This site asks an antibody to handle opposite charges and exposed nonpolar groups all at once. It lies on an ArnR1-like winged helix-turn-helix domain-containing protein from the TACK group, and combines lysine- and arginine-rich strands, an acidic loop and a partly hydrophobic helix face. All structures and outcomes here were computed rather than measured, with each effect judged from a predicted interface.

Target sequence: MPVLRTLLGAHFRILKRLEKAGEDGVVASELIPSREARELVLGMLSSDGLIKRRKKFRGERVFITKKGLILLKSMGEEIVS

Starting antibody Fv: VH: QVQLVQSGAEVKKPGASVKVSCKASGYTFDDYFIHWVRQAPGQGLEWMGYINPFEGATKYNEKFRGKATMTSDTSASTAYMELSSLRSDDTAVYYCARKEGGPSPFAYWGQGTTVTVSS VL: DIVMTQSPSTLSASVGDRVTITCKASQDIFQFLAWYQQKPGKAPKLLISDASSLQSGVPSRFSGSGSGTEFTLTISSLQPDDFATYFCQQYYRSPYTFGQGTKLEIK

Modelled complex:
């Protein structure tokens, strides 16, 4: 429950962008340019099972999980109603 | 033990439509996207698009937008692709395929469905 | 779209030969490249992922190398089972694109 209450603003926008990217995901540094902020935010989202991180070569790609899509849908419904 | 089993060959006339099925087994169907890939006779492979069975979201290669429609039925563990307004150059083998997840190659393929369009 | 160009289009070789197939990407795809083998009437079979990672069950005579824009598939000692068509494919960015294929034939 506390995790759901902290998923506002920037976190919602991150998950929405990842939803739009589908299986391609997004390069992590393009999503969050600051290395320190990137590790904090992506670490939390990954720990909660909302995203997956795939580190390969010179970059990292992140993509939304089924759990993350469920959360986005519930947040959208809460906002509307 | 992941398997993708496709519907049988189809022969169609120009202007008709065809719906190809891809039945999945050995995994939770709506956890993974289903991709479609076409191969014209003696030609290479072309990615056509995907469907996410969990929510029905699709992405199409622009070349096939308006030609192909991808749907799924989770209760039947089956993905579908319908081709409309068939032309002779739609003659090809159509494959469904699945990735392991994320940016990865196609590890699992259906056996292919031959669609022949002739007048 | 990222264009994948294979060479050669056809390769004639004998059992025991070392053969090399190249694949060039029109832009940097890092190591997001796969190699597939396809025999007539069959679906493609994944051989190599991430440019060089051999799939389970694939013979060690197959190897892949390269990164960025140039990639190579090598078969160190050709066996009768290896006569097939080979495709490279990028999965860095959709639309995912394949090379035009290399047909490996008995000389």
């Amino acid at each position: 429950m506390p995790v759901l209450r902290t998923l506002l603003g920037a976190h919602f926008r991150i998950l929405k962008r990842l939803e739009k990217a589908g299986e391609d995901g997004v390069v992590a540094s393009e999503l969050i340019p600051s290395r320190e902020a990137r590790e904090l935010v992506l670490g939390m989202l990954s720990s909660d099972g909302l995203i997956k991180r795939r580190k390969k070569f010179r970059g990292e790609r992140v993509f939304i999980t089924k759990k993350g899509l469920i959360l986005l849908k519930s947040m959208g419904e809460e906002i509307v109603s | 033990q992941v398997q993708l089993v496709q519907s049988g060959a189809e022969v169609k006339k120009p202007g008709a439509s065809v719906k190809v099925s891809c039945k999945a087994s050995g995994y939770t169907f709506d956890d993974y996207f289903i991709h479609w890939v076409r191969q014209a006779p003696g030609q290479g492979l072309e990615w056509m698009g995907y469907i996410n069975p969990f929510e029905g979201a699709t992405k199409y290669n622009e070349k096939f937008r308006g030609k192909a429609t991808m749907t799924s039925d989770t209760s039947a563990s089956t993905a579908y692709m319908e081709l409309s307004s068939l032309r002779s150059d739609d003659t090809a083998v159509y494959y469904c395929a699945r990735k392991e997840g994320g940016p990865s190659p196609f590890a699992y393929w259906g056996q292919g469905t031959t669609v022949t369009v002739s007048s | 779209d990222i264009v994948m160009t294979q060479s050669p289009s056809t390769l004639s070789a004998s059992v025991g030969d070392r053969v090399t197939i190249t694949c060039k990407a029109s832009q940097d795809i890092f190591q997001f490249l796969a190699w597939y083998q396809q025999k007539p009437g069959k679906a493609p079979k994944l051989l190599i992922s991430d440019a060089s990672s051999l799939q389970s069950g694939v013979p060690s005579r197959f190897s892949g190398s390269g990164s960025g824009t140039e990639f190579t598939l090598t078969i160190s000692s050709l066996q009768p089972d290896d006569f097939a068509t080979y495709f490279c494919q990028q999965y860095y960015r959709s639309p995912y694109t394949f090379g035009q294929g290399t047909k490996l034939e008995i000389k």

Residues are numbered sequentially along each chain, not by an antibody convention. Each variant was built on the current lead, the best design so far, and compared with it.

## Variant 1: light-chain Phe30

Carrying aspartate in place of light-chain Phe30, the modelled complex appeared far more stable than the starting one. In CDR-L1, the phenylalanine had rested against target Arg58. Aspartate lay against both Phe57 and Arg58 of the target and hydrogen-bonded to their backbone. This loop probably suits a small acceptor that can satisfy its amides, which a phenyl ring cannot. The variant became the current lead.

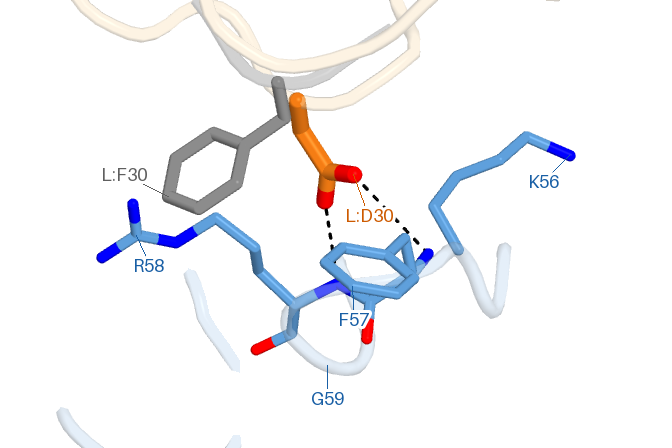
Aspartate (orange) in place of light-chain Phe30 (gray), with target Lys56, Phe57, Arg58 and Gly59 in blue. Throughout, dashed lines are the polar contacts of just the one model drawn; the description keeps to bonds found in a majority of the models.

## Variant 2: heavy-chain Asp30, light-chain Ser94

The variant with tryptophan in place of heavy-chain Asp30 and isoleucine in place of light-chain Ser94 was predicted to bind less avidly than the current lead. CDR-H1 gave up a salt bridge to target Lys66, and CDR-L3 lost the serine's hydrogen bonds to target Asp24. The replacements only grazed those partners. Either loss could have been responsible, and neither mutation was kept.

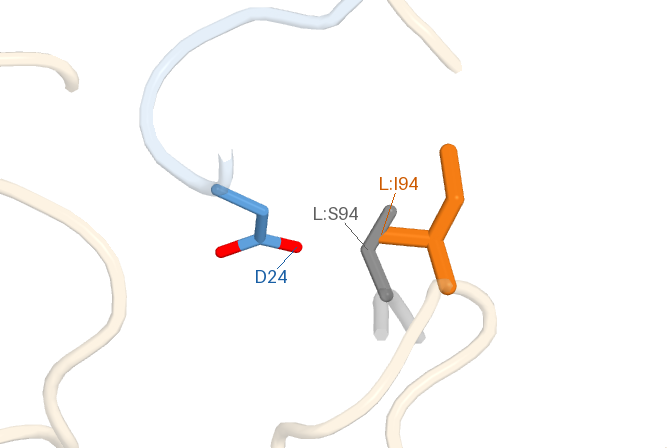
Isoleucine in place of light-chain Ser94, beside target Asp24.

## Variant 3: light-chain Gln31

When glutamate was introduced in place of light-chain Gln31, predicted binding stayed about the same. Either side chain at this CDR-L1 position leaned on target Phe57, and the added charge formed no salt bridge. Glutamine stayed.

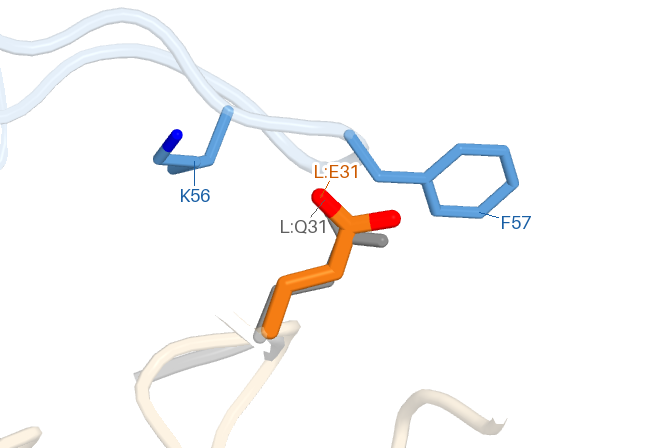
Glutamate in place of light-chain Gln31, with target Lys56 and Phe57.

## Variant 4: heavy-chain Glu55 and Pro103

The computed consequence of threonine in place of heavy-chain Glu55 and leucine in place of heavy-chain Pro103 was strengthened binding. In CDR-H2, the glutamate had sat near target Glu19, whereas neutral threonine touched target Leu69 and presumably eased the repulsion. In CDR-H3, leucine kept proline's contacts with target Arg54, Arg61 and Phe63. This variant could not separate the two mutations, and both entered the current lead.

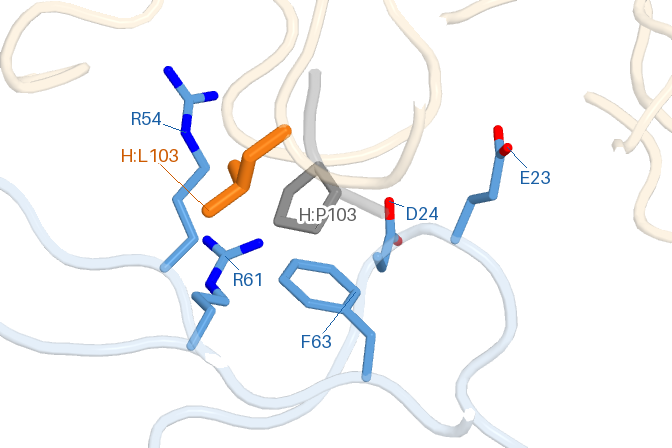
Leucine in place of heavy-chain Pro103, with target Glu23, Asp24, Arg54, Arg61 and Phe63.

## Variant 5: light-chain Asp50

With glutamate in place of light-chain Asp50, the modelled complex appeared about as stable as the current lead. Both acids formed salt bridges from CDR-L2 to target Arg54 and Lys56, so the extra reach apparently added little. Aspartate was retained.

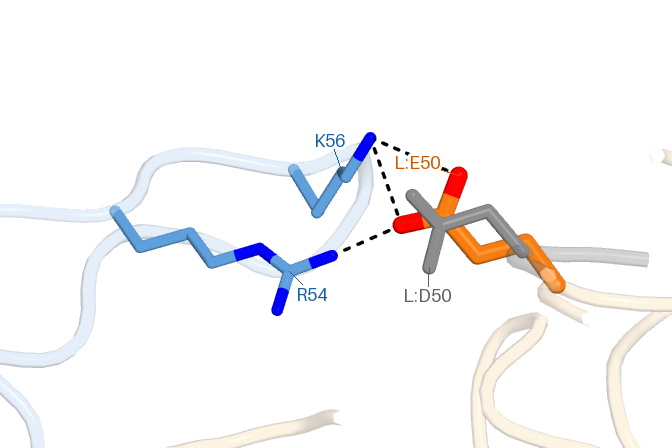
Glutamate in place of light-chain Asp50, near target Arg54 and Lys56.

## Variant 6: heavy-chain Asp31

The variant with tryptophan in place of heavy-chain Asp31 was expected to bind less avidly, and was set aside. The CDR-H1 aspartate had formed a salt bridge with target Lys66, while the indole merely lay against that lysine. Added surface seemed a poor substitute for complementary charge.

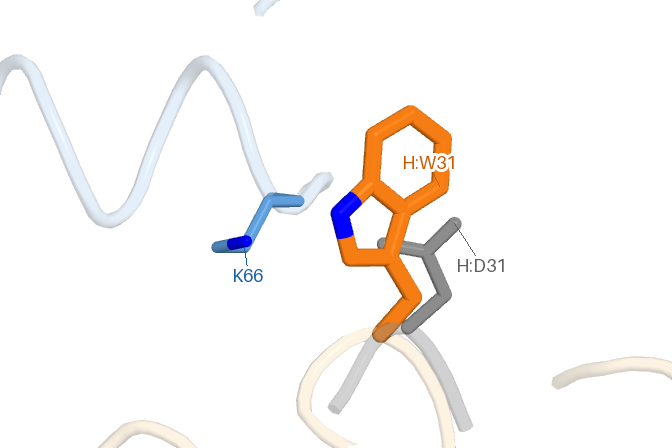
Tryptophan in place of heavy-chain Asp31, beside target Lys66.

## Variant 7: heavy-chain Phe54

When aspartate was put in place of heavy-chain Phe54, predicted binding weakened greatly. The CDR-H2 ring had covered Lys66, Leu69 and Ile70 on the target helix, which aspartate scarcely reached. Heavy-chain Asp30 also lost its salt bridge, and heavy-chain Thr55 its contact with target Leu69. A short, charged group was probably ill suited to this largely nonpolar patch. Phenylalanine stayed.

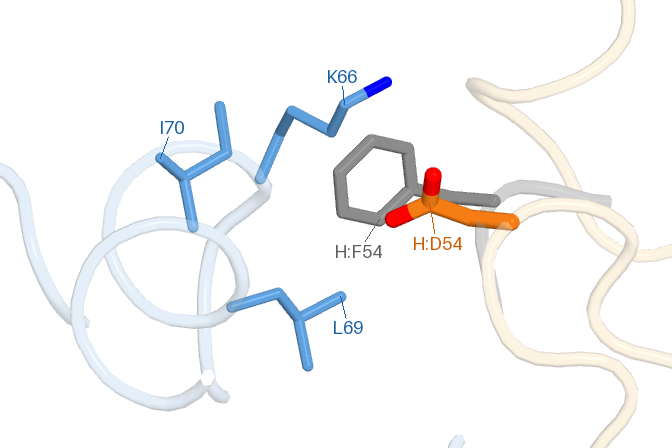
Aspartate in place of heavy-chain Phe54, with target Lys66, Leu69 and Ile70.

## Variant 8: light-chain Phe32

Asparagine in place of light-chain Phe32 resulted in stronger predicted binding. Where the CDR-L1 ring had pressed against target Lys56, the amide hydrogen-bonded to it, plausibly a better match for a charged amine. Heavy-chain Gly102 and Leu103 also gained backbone hydrogen bonds to target Arg54 and Lys56, respectively, although light-chain Asp50 lost its salt bridge to that arginine. This variant became the current lead.

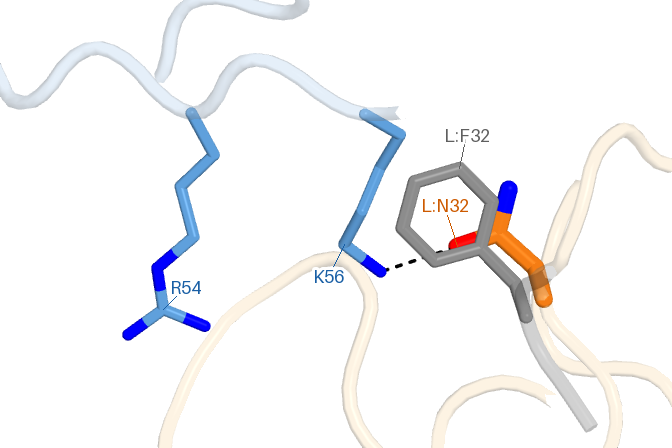
Asparagine in place of light-chain Phe32, near target Arg54 and Lys56.

## Variant 9: heavy-chain Leu103

Carrying proline in place of heavy-chain Leu103, the modelled complex appeared less stable than the current lead. Leucine had touched target Arg54, Lys56, Arg61 and Phe63. Proline packed only against the last of these, though the backbone hydrogen bond to target Lys56 survived. Either reduced packing or proline's constrained backbone might have been the cause. Leucine was kept.

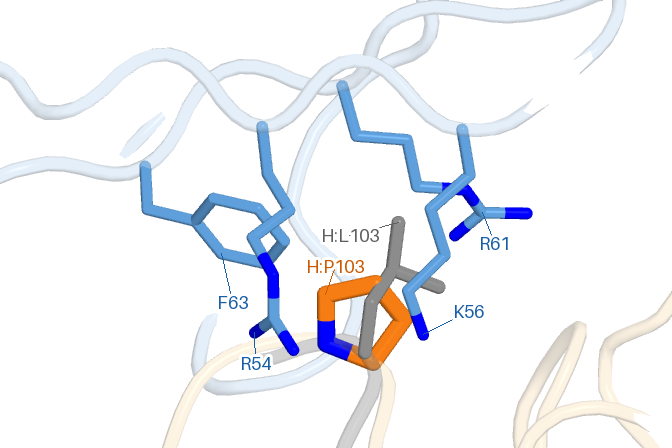
Proline in place of heavy-chain Leu103, with target Arg54, Lys56, Arg61 and Phe63.

## Variant 10: heavy-chain Asp30 and Leu103

The variant with alanine in place of heavy-chain Asp30 and glutamate in place of heavy-chain Leu103 was predicted to bind less avidly. Alanine gave up the salt bridge to target Lys66 and found no lasting contact. Glutamate kept leucine's packing partners and added a salt bridge to target Arg61. The cost could have come from the missing CDR-H1 acid or from partly burying a charge in CDR-H3. Both mutations were dropped.

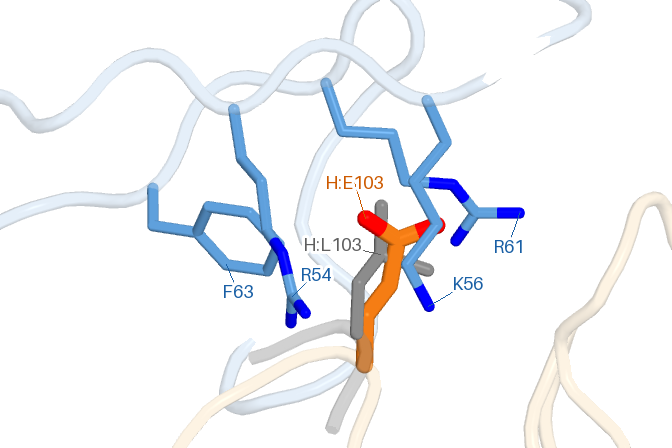
Glutamate in place of heavy-chain Leu103, among target Arg54, Lys56, Arg61 and Phe63.

## Variant 11: heavy-chain Lys59

When asparagine was introduced in place of heavy-chain Lys59, computed binding hardly changed. The CDR-H2 salt bridge to target Asp24 disappeared, and asparagine made no persistent contact. That ion pair may have been dispensable because light-chain Ser94 and Tyr96 still hydrogen-bonded to the same aspartate. The current lead kept its lysine.

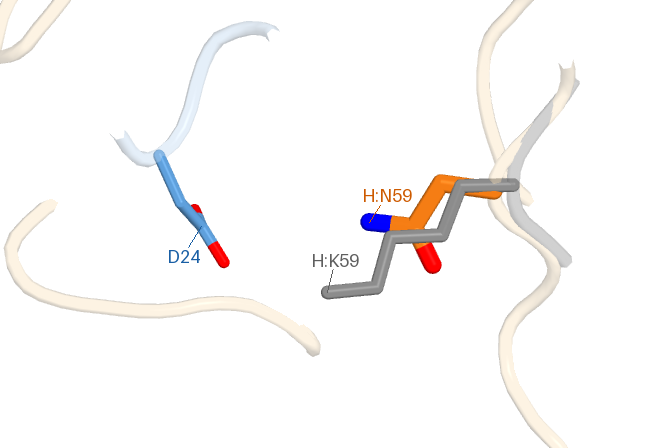
Asparagine in place of heavy-chain Lys59, with target Asp24.

## Variant 12: light-chain Tyr91

The predicted consequence of phenylalanine in place of light-chain Tyr91 was preserved binding. Either ring in CDR-L3 only brushed target Lys56, suggesting that the hydroxyl did little at the interface. The mutation was not carried forward.

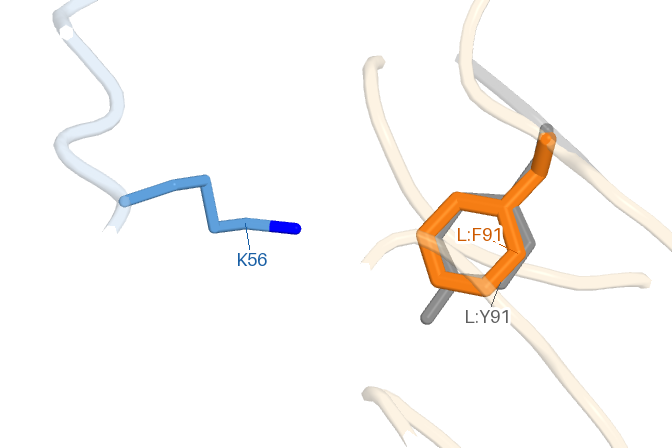
Phenylalanine in place of light-chain Tyr91, near target Lys56.

## Variant 13: heavy-chain Phe54, light-chain Arg93

With glycine in place of both heavy-chain Phe54 and light-chain Arg93, the modelled complex appeared less stable. The heavy-chain mutation removed the ring from the target helix. The light-chain one removed a positive charge near target Arg61, and neighboring light-chain Tyr92 stopped packing against that residue. Variant 7 made the missing ring the likelier cause, but the effects were not isolated. Neither glycine was kept.

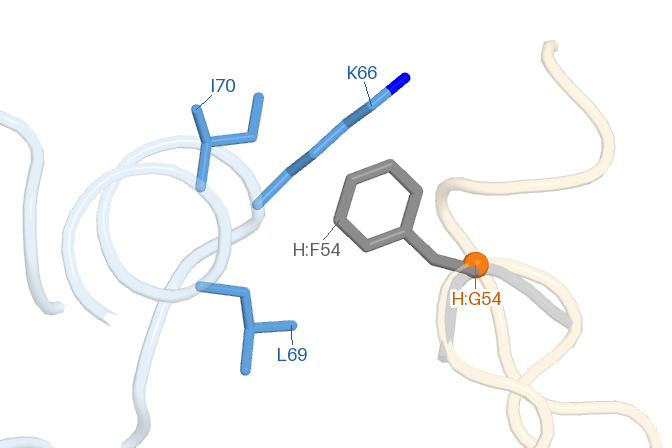
Glycine in place of heavy-chain Phe54, with target Lys66, Leu69 and Ile70.

## Variant 14: heavy-chain Leu103

The variant with glycine in place of heavy-chain Leu103 was expected to bind about as well as the current lead. Leucine's packing vanished, but the backbone hydrogen bond to target Lys56 remained, and light-chain Asp30 gained one to the backbone of target Gly59. Bulk therefore seemed optional here, and proline's penalty more plausibly came from its backbone. Leucine remained in the current lead.

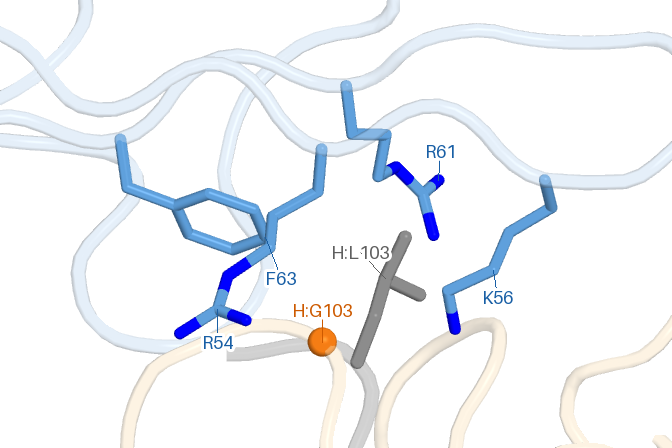
Glycine in place of heavy-chain Leu103, facing target Arg54, Lys56, Arg61 and Phe63.

## Variant 15: light-chain Tyr92 and Tyr96

When asparagine went in place of light-chain Tyr92 and lysine in place of light-chain Tyr96, predicted binding weakened. In CDR-L3, asparagine traded packing against target Arg61 for a side-chain hydrogen bond, and lysine turned a hydrogen bond with target Asp24 into a salt bridge. Heavy-chain Leu103 also lost touch with target Phe63. The new polar contacts looked reasonable, so one or both rings may have helped shape the interface. Both tyrosines stayed.

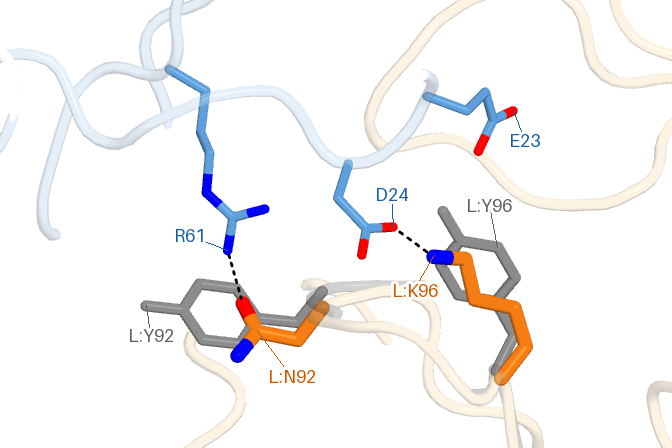
Asparagine in place of light-chain Tyr92 and lysine in place of light-chain Tyr96, with target Glu23, Asp24 and Arg61.

## Variant 16: heavy-chain Leu103, light-chain Tyr92

Aspartate in place of heavy-chain Leu103, together with proline in place of light-chain Tyr92, led to weaker computed binding. Aspartate formed a salt bridge with target Lys56 but packed less widely than leucine. Proline, which has no amide hydrogen, still touched target Arg61 but lost the backbone hydrogen bond to it. Either mutation could have carried the cost, and the pair was discarded.

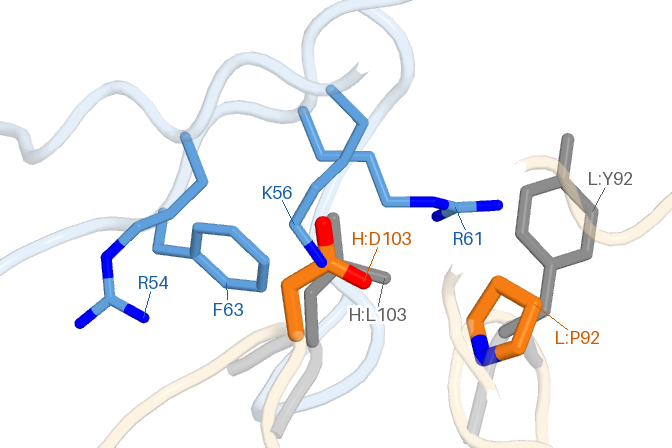
Aspartate in place of heavy-chain Leu103 and proline in place of light-chain Tyr92, with target Arg54, Lys56, Arg61 and Phe63.

## Variant 17: light-chain Asn32

Carrying lysine in place of light-chain Asn32, the modelled complex appeared less stable than the current lead. The hydrogen bond to target Lys56 gave way to simple contact, and heavy-chain Leu103 and light-chain Gln31 lost their hold on that residue. Replacing an acceptor with a like charge probably unsettled the target lysine. Asparagine was retained.

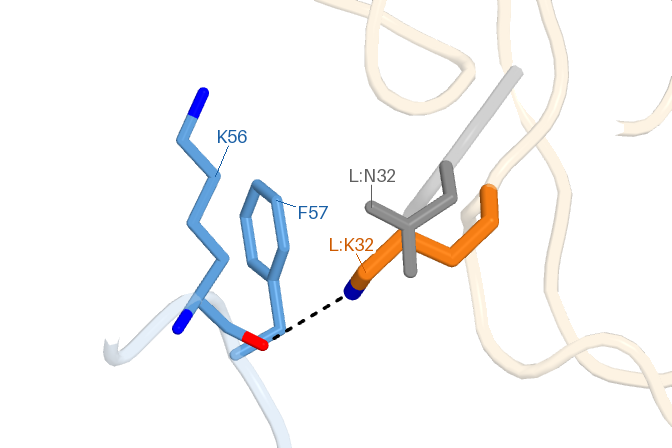
Lysine in place of light-chain Asn32, near target Lys56 and Phe57.

## The resulting design

Variant 8 was the best overall and was predicted to bind far more strongly than the start. It carried aspartate in place of light-chain Phe30, asparagine in place of light-chain Phe32, threonine in place of heavy-chain Glu55 and leucine in place of heavy-chain Pro103.

Final antibody Fv: VH: QVQLVQSGAEVKKPGASVKVSCKASGYTFDDYFIHWVRQAPGQGLEWMGYINPFTGATKYNEKFRGKATMTSDTSASTAYMELSSLRSDDTAVYYCARKEGGLSPFAYWGQGTTVTVSS VL: DIVMTQSPSTLSASVGDRVTITCKASQDIDQNLAWYQQKPGKAPKLLISDASSLQSGVPSRFSGSGSGTEFTLTISSLQPDDFATYFCQQYYRSPYTFGQGTKLEIK

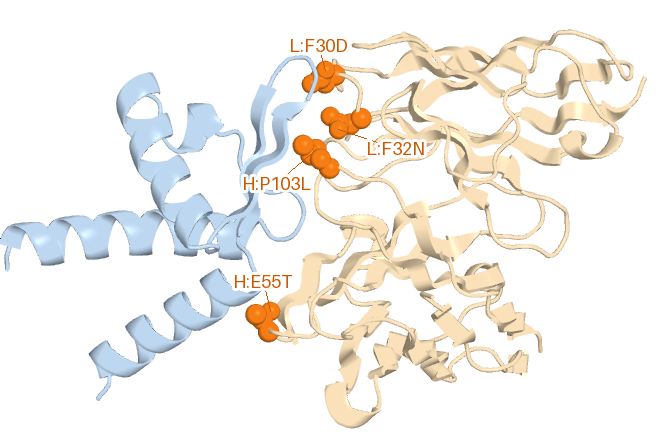
The whole final complex, with the target in pale blue, the antibody in pale orange and side chains that differ from the start as orange spheres.

## What this target wants

Along target Lys56 to Arg58, the predictions favored small hydrogen-bond acceptors in CDR-L1: aspartate at light-chain position 30 and asparagine at 32. At the target helix, they favored the hydrophobic ring of heavy-chain Phe54, with heavy-chain Asp31 and probably Asp30 pairing with target Lys66. Heavy-chain position 103 accepted leucine or glycine about equally. Evidence from paired mutations, and so less certain, supported a neutral residue at heavy-chain position 55, light-chain Tyr92 against target Arg61, and the hydroxyls of light-chain Ser94 and Tyr96 facing target Asp24.

The predictions disfavored phenylalanine at light-chain positions 30 and 32, lysine at light-chain 32, proline at heavy-chain 103, tryptophan at heavy-chain 31 and, especially, aspartate at heavy-chain 54. They also gave no reason to add charges indiscriminately, since several variants gained a salt bridge and still fell behind the current lead.